# Substitutions in a minibinder against a Bacillus group-specific protein

The starting design was a 67-residue minibinder with two helices laid against a Bacillus group-specific protein, or possibly one domain of it.

Target: MFDPTAYENMKVVIEGAFYDRDLEGEIAVTGRQDIMNLADLSRKFSIEMELKEHMQIRTLKGGMTIEASLENLGSELLQPILNESQAGCSVRIFISFPYQLKQQEIGGLMALLSDIWGEERLIEITSSKVTESRSEAHEFLTNASISFGRLVAEDQLDDLLDMIDYLIRSLEKIHSFLAVSL

Starting binder: MSIEEIIGLFFKLLLAKLGIIIIEYVPDEEEREELKEELREKADEYEDVWIESQRRSDEYWDRRYRR

A model of the two together, with the target as the first chain:
Amino acid sequence: MFDPTAYENMKVVIEGAFYDRDLEGEIAVTGRQDIMNLADLSRKFSIEMELKEHMQIRTLKGGMTIEASLENLGSELLQPILNESQAGCSVRIFISFPYQLKQQEIGGLMALLSDIWGEERLIEITSSKVTESRSEAHEFLTNASISFGRLVAEDQLDDLLDMIDYLIRSLEKIHSFLAVSL
Amino acid sequence: MSIEEIIGLFFKLLLAKLGIIIIEYVPDEEEREELKEELREKADEYEDVWIESQRRSDEYWDRRYRR
């Protein structure tokens, strides 16, 4: 069977793995986006979930995003001409929860994620407070992002399955981390 | 616009952009035309796969979540 595009193959693998765990009751899928940007000819897929065993506590979410740029898609379609190193997709893991973290808590979260994903991964954590001009209430949001510094190609689809396992483990450990800290 | 029309527009624009790249990198006119035809055939294949995959994904989510 031919593989049509790296993007579509990765999307199918990721969706299938999330569907399986949703059907088994391990996770609940909470969102999905598939975006085509006609201005720069890029495509992005995101899928978001929660762990079902921790649904007593609000809204720790995690997911995966894959992106294919014009250069990525063009390198697949024009392989003989364009640099083969641009074929594939970028992959990002994201985790979010509606709490602001103090400085030492951010350091703890960084260490926790570095232990799971490895020191070589780029881990970015943002913690923010949203204040609206017409509201006295504040909303808080912490996001963590893990990226891998390279494209993932069609022959690395097993790595995507591994990333899903690491994501689930990350959510389990973050849940425990938040239960102690909050 | 339907999902098929959106995907079709995406590939139409992609083909136009890649066609410009072919002109810049491939000086021989005969080689350019051969490559453009191969590109069109591959893009049509990708487009069909994207459309079918999107329909299967949407059917699953509709059935699972009733929407």

The binder's first helix presented Phe10, Leu13 and Leu18 to a hydrophobic surface that included the target's Met36, Leu38, Leu41, Leu73, Leu77 and Leu78. Its second helix ran from the target's Ile81, past Pro4 and Thr5, to a more polar region around Glu15, Tyr19, Asp22 and Arg32. Every structure and effect on binding described here came from computation, with no experimental measurement. Each mutant was built on and compared with the incumbent, the best design up to that point; all substitutions were in the binder.

1. I22Y and S57Y replaced an isoleucine lying against target Leu78 and a serine hydrogen-bonded to target Glu15 and Arg32. The pair was predicted to be strongly deleterious. No reliable pose emerged; either ring may have been too bulky for its site.

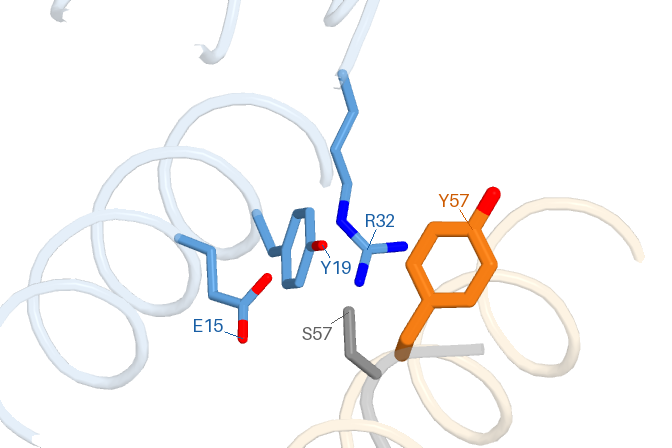
S57Y is shown near target Glu15, Tyr19 and Arg32, with the old side chain gray, the new one orange and target residues blue. Throughout, dashed lines are the polar contacts of just the one model drawn; the text goes by what most predictions agree on, which may be fewer bonds.

2. Q54R changed a glutamine hydrogen-bonded to target Lys11, and R56W an arginine with no persistent partner. Predicted binding was improved, and this mutant became the incumbent. Arg54 formed a salt bridge with target Asp34, despite approaching the like-charged Arg32, while Trp56 settled against target Glu15 and Tyr19. Either gain could have outweighed contacts lost elsewhere with target Pro4 and Thr5.

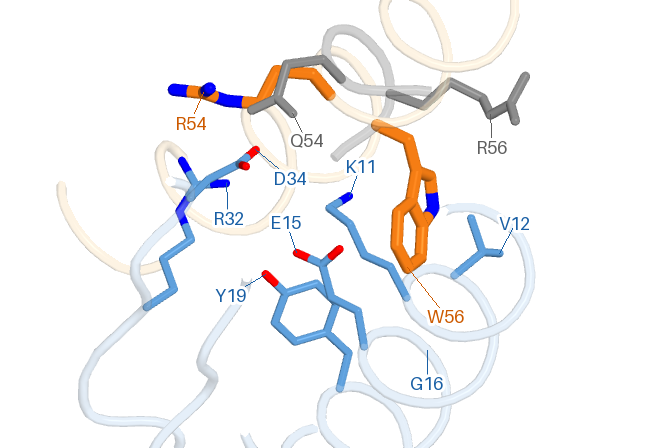
Q54R and R56W are shown with target Lys11, Glu15, Tyr19, Arg32 and Asp34.

3. L13A shortened a leucine that rested on target Leu38 and Leu41. It was computed to be unfavorable. Alanine only grazed Leu41, suggesting that this patch needed a longer nonpolar side chain to cover it.

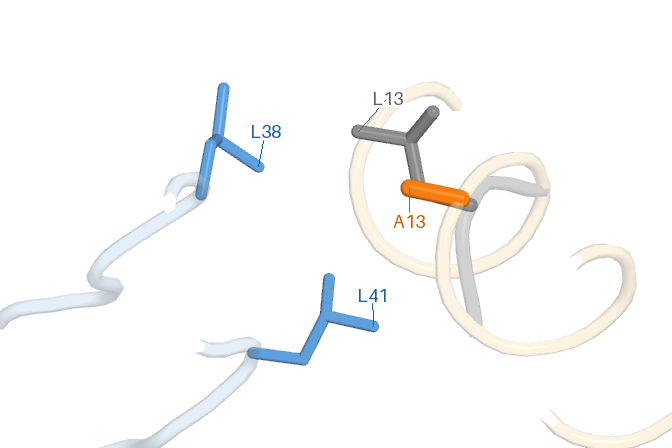
L13A is shown beside target Leu38 and Leu41.

4. L13M revisited that leucine, together with L18E at a leucine contacting target Gly74, Leu77 and Leu78. The combination was predicted to destabilize the complex severely. The binder could not be placed with confidence. Burying a carboxylate among leucines seemed the likelier cause, although the methionine was not tested alone.

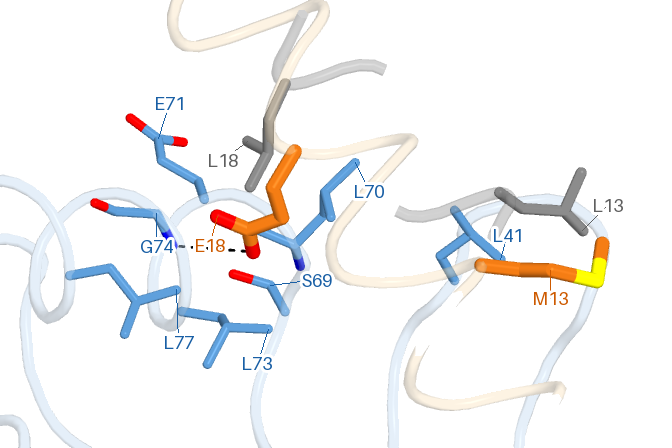
L18E and L13M are shown with target Leu41, Leu70, Leu73, Gly74 and Leu77.

5. V26Q altered a valine in the binder's connecting loop that touched target Ile81. Predicted binding was greatly reduced. The model gave no dependable pose, and so small a contact hardly explained the effect; the valine may also have supported the turn between the helices.

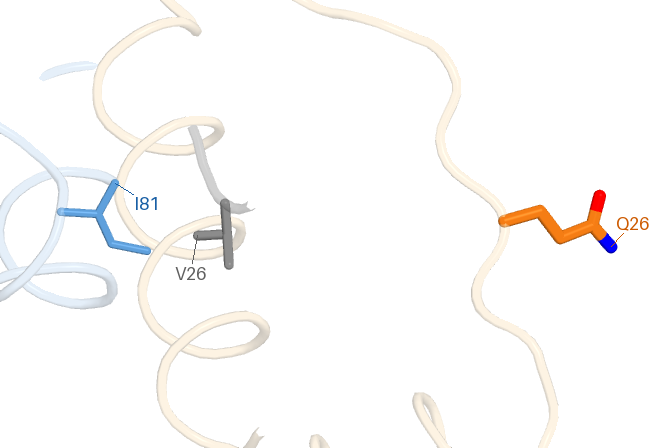
V26Q is overlaid on the earlier pose beside target Ile81.

6. L39E put an acid in place of a leucine nestled against target Leu77 and Leu78. This was computed to be highly unfavorable. The binding mode became uncertain, probably because a charge there would have to shed water with no compensating partner.

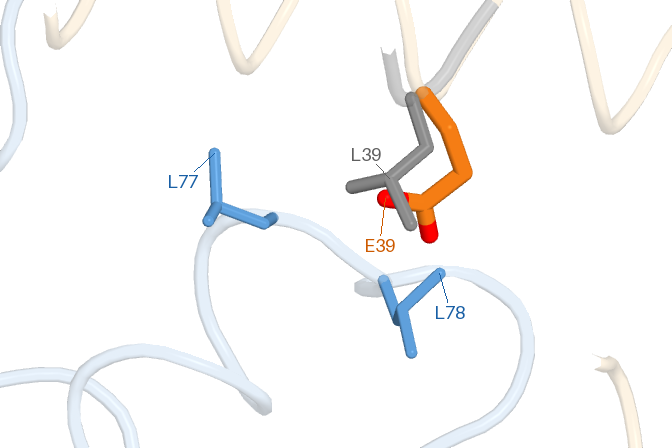
L39E is overlaid on the earlier pose near target Leu77 and Leu78.

7. Y60M and W61E removed neighboring aromatics: the tyrosine lay on target Tyr19 and Leu23, the tryptophan on target Val29, Gly31 and Arg32. Together they were predicted to diminish binding. Met60 retained only Tyr19, while Glu61 hydrogen-bonded to Tyr19 and touched Arg32 but left Val29 and Gly31. Losing the indole's broad coverage of that strand plausibly mattered, though binder Arg54 also lost its salt bridge.

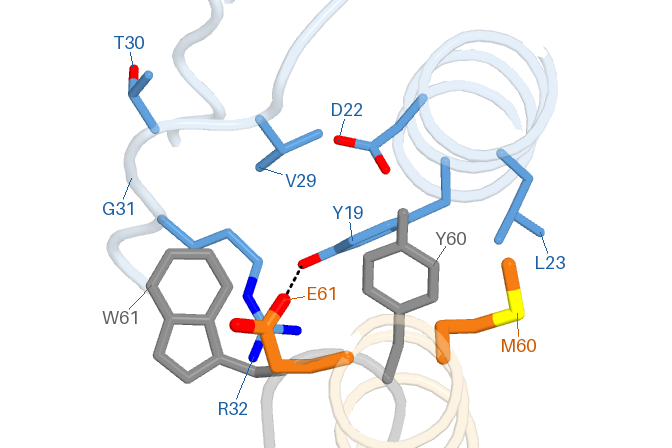
W61E and Y60M are shown with target Tyr19, Leu23, Val29, Gly31 and Arg32.

8. Y46L replaced a tyrosine touching target Asp3, Pro4, Thr5 and Leu77. The substitution was predicted to be beneficial and was carried forward. Leucine kept just Pro4 and Thr5, so added contact was not the explanation. A compact side chain with good helix propensity may simply have fitted more comfortably.

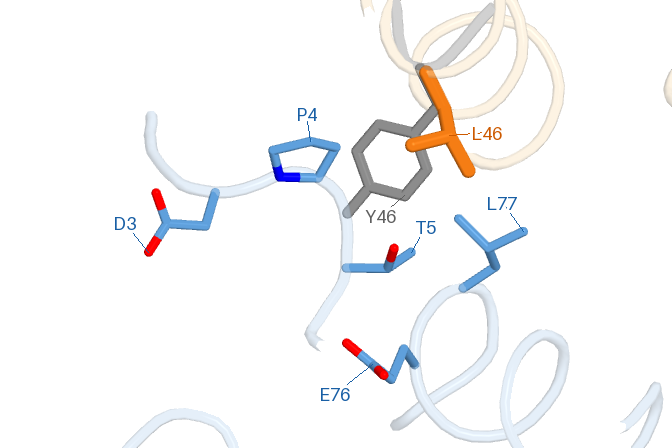
Y46L is shown among target Asp3, Pro4, Thr5 and Leu77.

9. L13A, at the leucine on target Leu38 and Leu41, was now paired with W50M, at a tryptophan against target Glu8 and Arg43. Predicted binding was reduced. Met50 preserved those partners, whereas Ala13 again scarcely reached Leu41 and binder Leu9 slipped off target Leu38. Since L13A had been computed to be unfavorable alone, it could account for the result, leaving the effect of W50M unresolved.

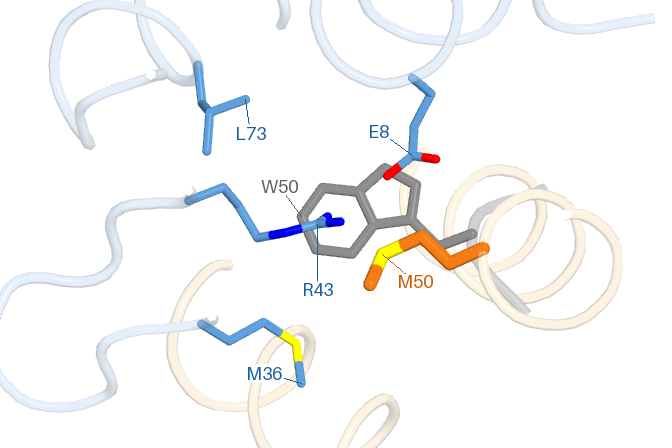
W50M is shown with target Glu8, Met36, Arg43 and Leu73.

10. W61Y changed the tryptophan spanning target Tyr19, Val29, Gly31 and Arg32, and Y65I the tyrosine hydrogen-bonded to target Asp22. The mutant was predicted to diminish binding sharply. Tyr61 touched Tyr19 and Arg32 but lost the hydrogen bond to Tyr19, and Ile65 merely brushed Val29. The binder's first helix also gave up contacts, suggesting that weakening this end shifted the whole binder.

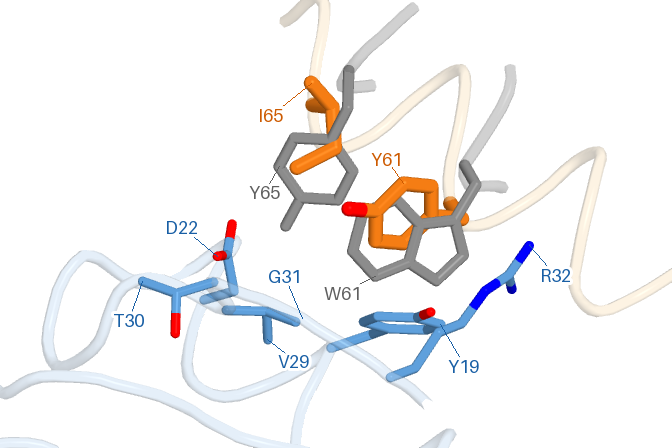
W61Y and Y65I are shown near target Tyr19, Asp22, Val29, Gly31 and Arg32.

11. W56Y and D58E were conservative exchanges of a tryptophan on target Glu15 and Tyr19 and an aspartate paired with target Arg32. They were predicted to destabilize the complex. Glu58 maintained its salt bridge, but Tyr56 found no lasting contact, and binder Arg54 parted from target Asp34. The smaller ring was the more evident suspect, though not an isolated one.

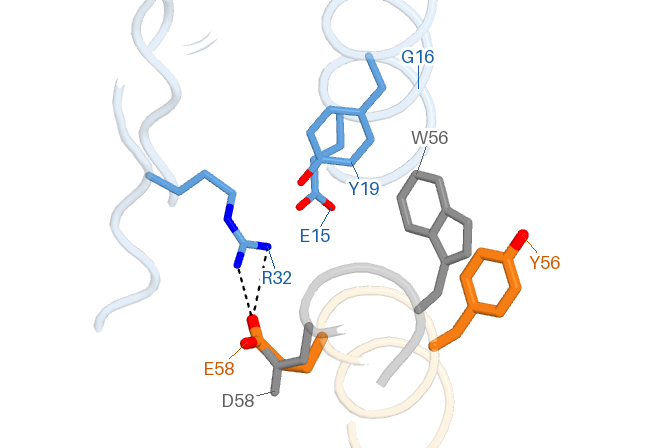
W56Y and D58E are shown with target Glu15, Gly16, Tyr19 and Arg32.

12. I21V trimmed an isoleucine touching target Leu78, while R64I replaced an arginine that paired with target Asp22 and lay near target Lys52. The pair was computed to be unfavorable. Val21 touched target Leu78 and Leu82, and Ile64 target Tyr19 and Leu23. These nonpolar contacts apparently did not repay the loss of salt bridges from binder positions 64 and 54.

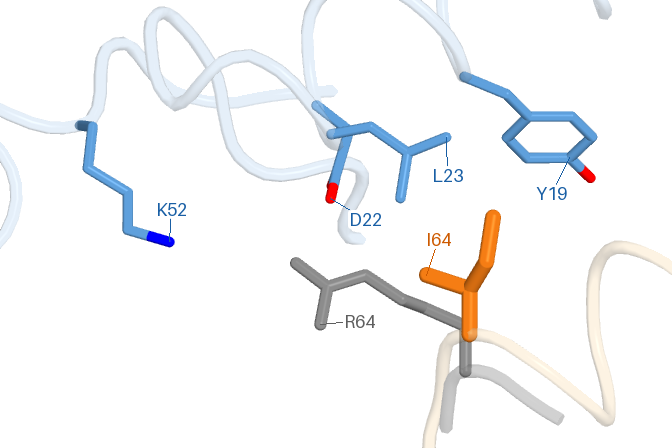
R64I is shown with target Tyr19, Asp22, Leu23 and Lys52.

13. R54Y removed the arginine bridging to target Asp34, and S57W the serine hydrogen-bonded to target Glu15, Tyr19 and Arg32. Predicted binding was markedly reduced. Tyr54 hardly reached Asp34, while Trp57 took over the target's Glu15, Gly16 and Tyr19 surface as binder Trp56 lost its hold there. Together with the S57Y mutant, this suggested little room at position 57, although both carried a second substitution.

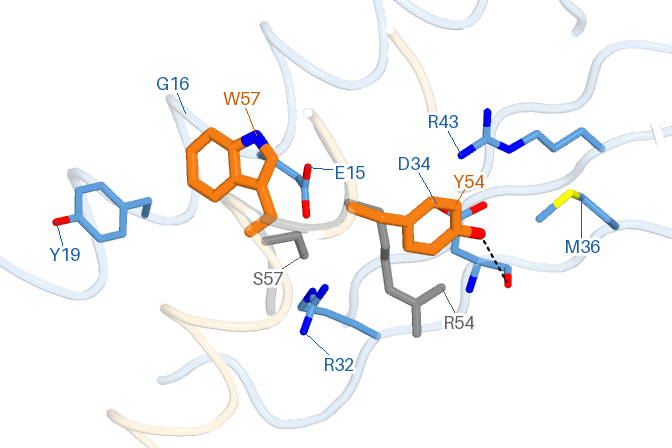
S57W and R54Y are shown with target Glu15, Gly16, Tyr19, Arg32 and Asp34.

14. F10I changed the phenylalanine seated among target Met36, Leu38, Leu41, Ser42 and Leu73, and L18K the leucine on target Gly74, Leu77 and Leu78. This was predicted to be severely deleterious. No trustworthy pose remained. Isoleucine may have underfilled the pocket, and lysine, like glutamate before it, would have brought charge onto a hydrophobic surface.

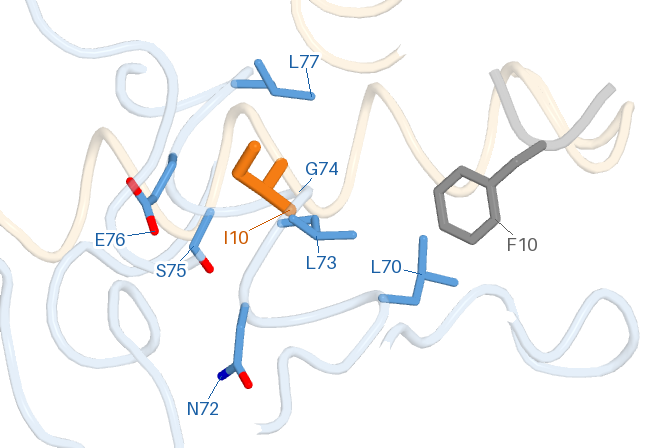
F10I is overlaid on the earlier pose, with target Leu70, Leu73, Gly74 and Leu77 drawn.

15. Y25I and Y60V replaced tyrosines, the first touching target Ile81 and the second target Tyr19 and Leu23. The pair was predicted to boost binding and became the incumbent. Ile25 only skimmed target Ile81 and Leu82, Val60 kept Tyr19, and binder Leu46 gained target Phe2. With other contacts lost, the interface offered no clear explanation.

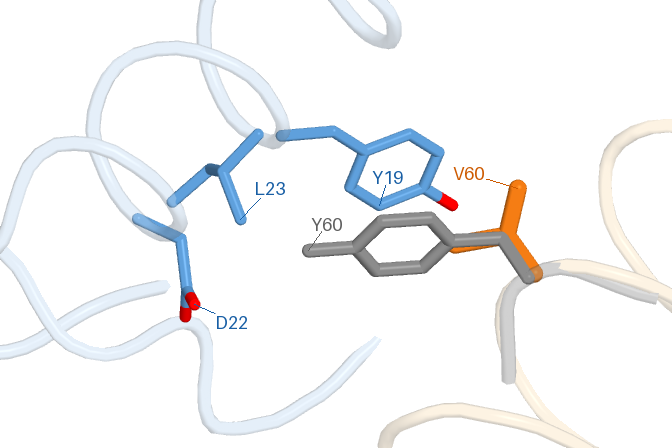
Y60V is shown beside target Tyr19, Asp22 and Leu23.

16. I6M altered an isoleucine at the fringe of target Met36, while F10W enlarged the phenylalanine in the adjoining pocket. Predicted binding was reduced. Met6 stayed peripheral; Trp10 kept most of its partners but lost target Ser42, and binder Leu9 and Trp50 lost target Leu38 and Leu73, respectively. The larger ring may have pushed its neighbors away.

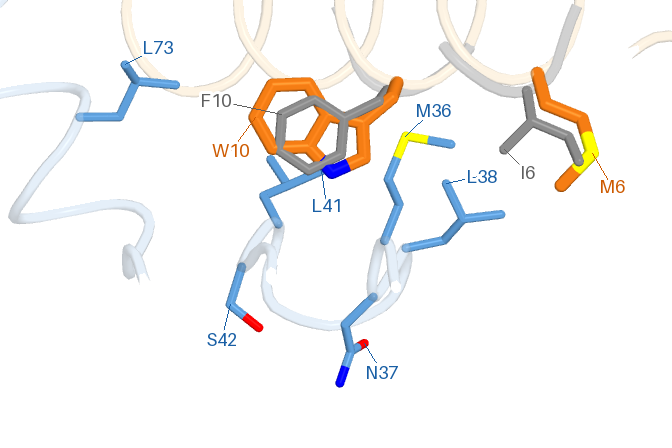
F10W and I6M are shown with target Met36, Leu38, Leu41, Ser42 and Leu73.

17. L35A shortened a leucine on target Ile81, and V60Y restored tyrosine in place of the valine on target Tyr19. The result was predicted to be neutral, so the incumbent stood. Ala35 nearly lost Ile81, which binder Ile25 and Val26 picked up, while Tyr60 regained target Leu23 and hydrogen-bonded to target Asp22. The effects may have canceled, or both may have been small.

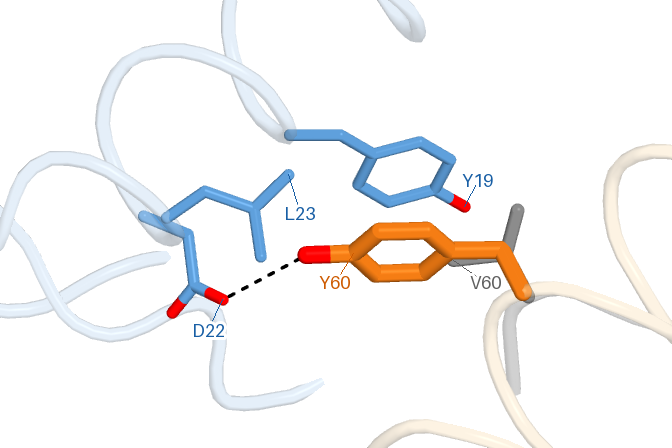
V60Y is shown with target Tyr19, Asp22 and Leu23.

The best design was mutant 15, carrying Y25I, Y46L, Q54R, R56W and Y60V. Its modelled interface was confident, and its predicted binding was greatly improved over the start.

Final binder: MSIEEIIGLFFKLLLAKLGIIIIEIVPDEEEREELKEELREKADELEDVWIESRRWSDEVWDRRYRR

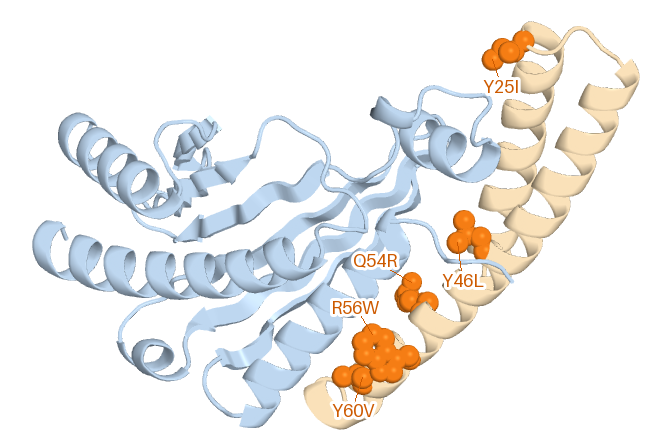
The final complex is shown with the target pale blue, the binder pale orange and side chains that differ from the start as orange spheres.

For this target, the predictions favored uncharged coverage of the leucine-rich surface: binder Phe10 in the pocket by target Met36 and Leu73, Leu13 on target Leu38 and Leu41, and Leu18 and Leu39 around target Leu77 and Leu78. They also favored keeping the binder's loop Val26 and using leucine over tyrosine at position 46.

At the polar end, they favored tryptophans at binder positions 56 and 61 around target Tyr19, a small hydrogen-bonding Ser57, Arg54 facing target Asp34, Asp58 facing target Arg32, and polar partners such as Arg64 and Tyr65 near target Asp22. Most of these preferences came from paired substitutions and remained tentative. The changes to avoid, on these predictions, were charge at binder positions 18 and 39, glutamine at 26, alanine at 13, resizing Phe10, a bulky ring at 57 and shrinking Trp56 or Trp61.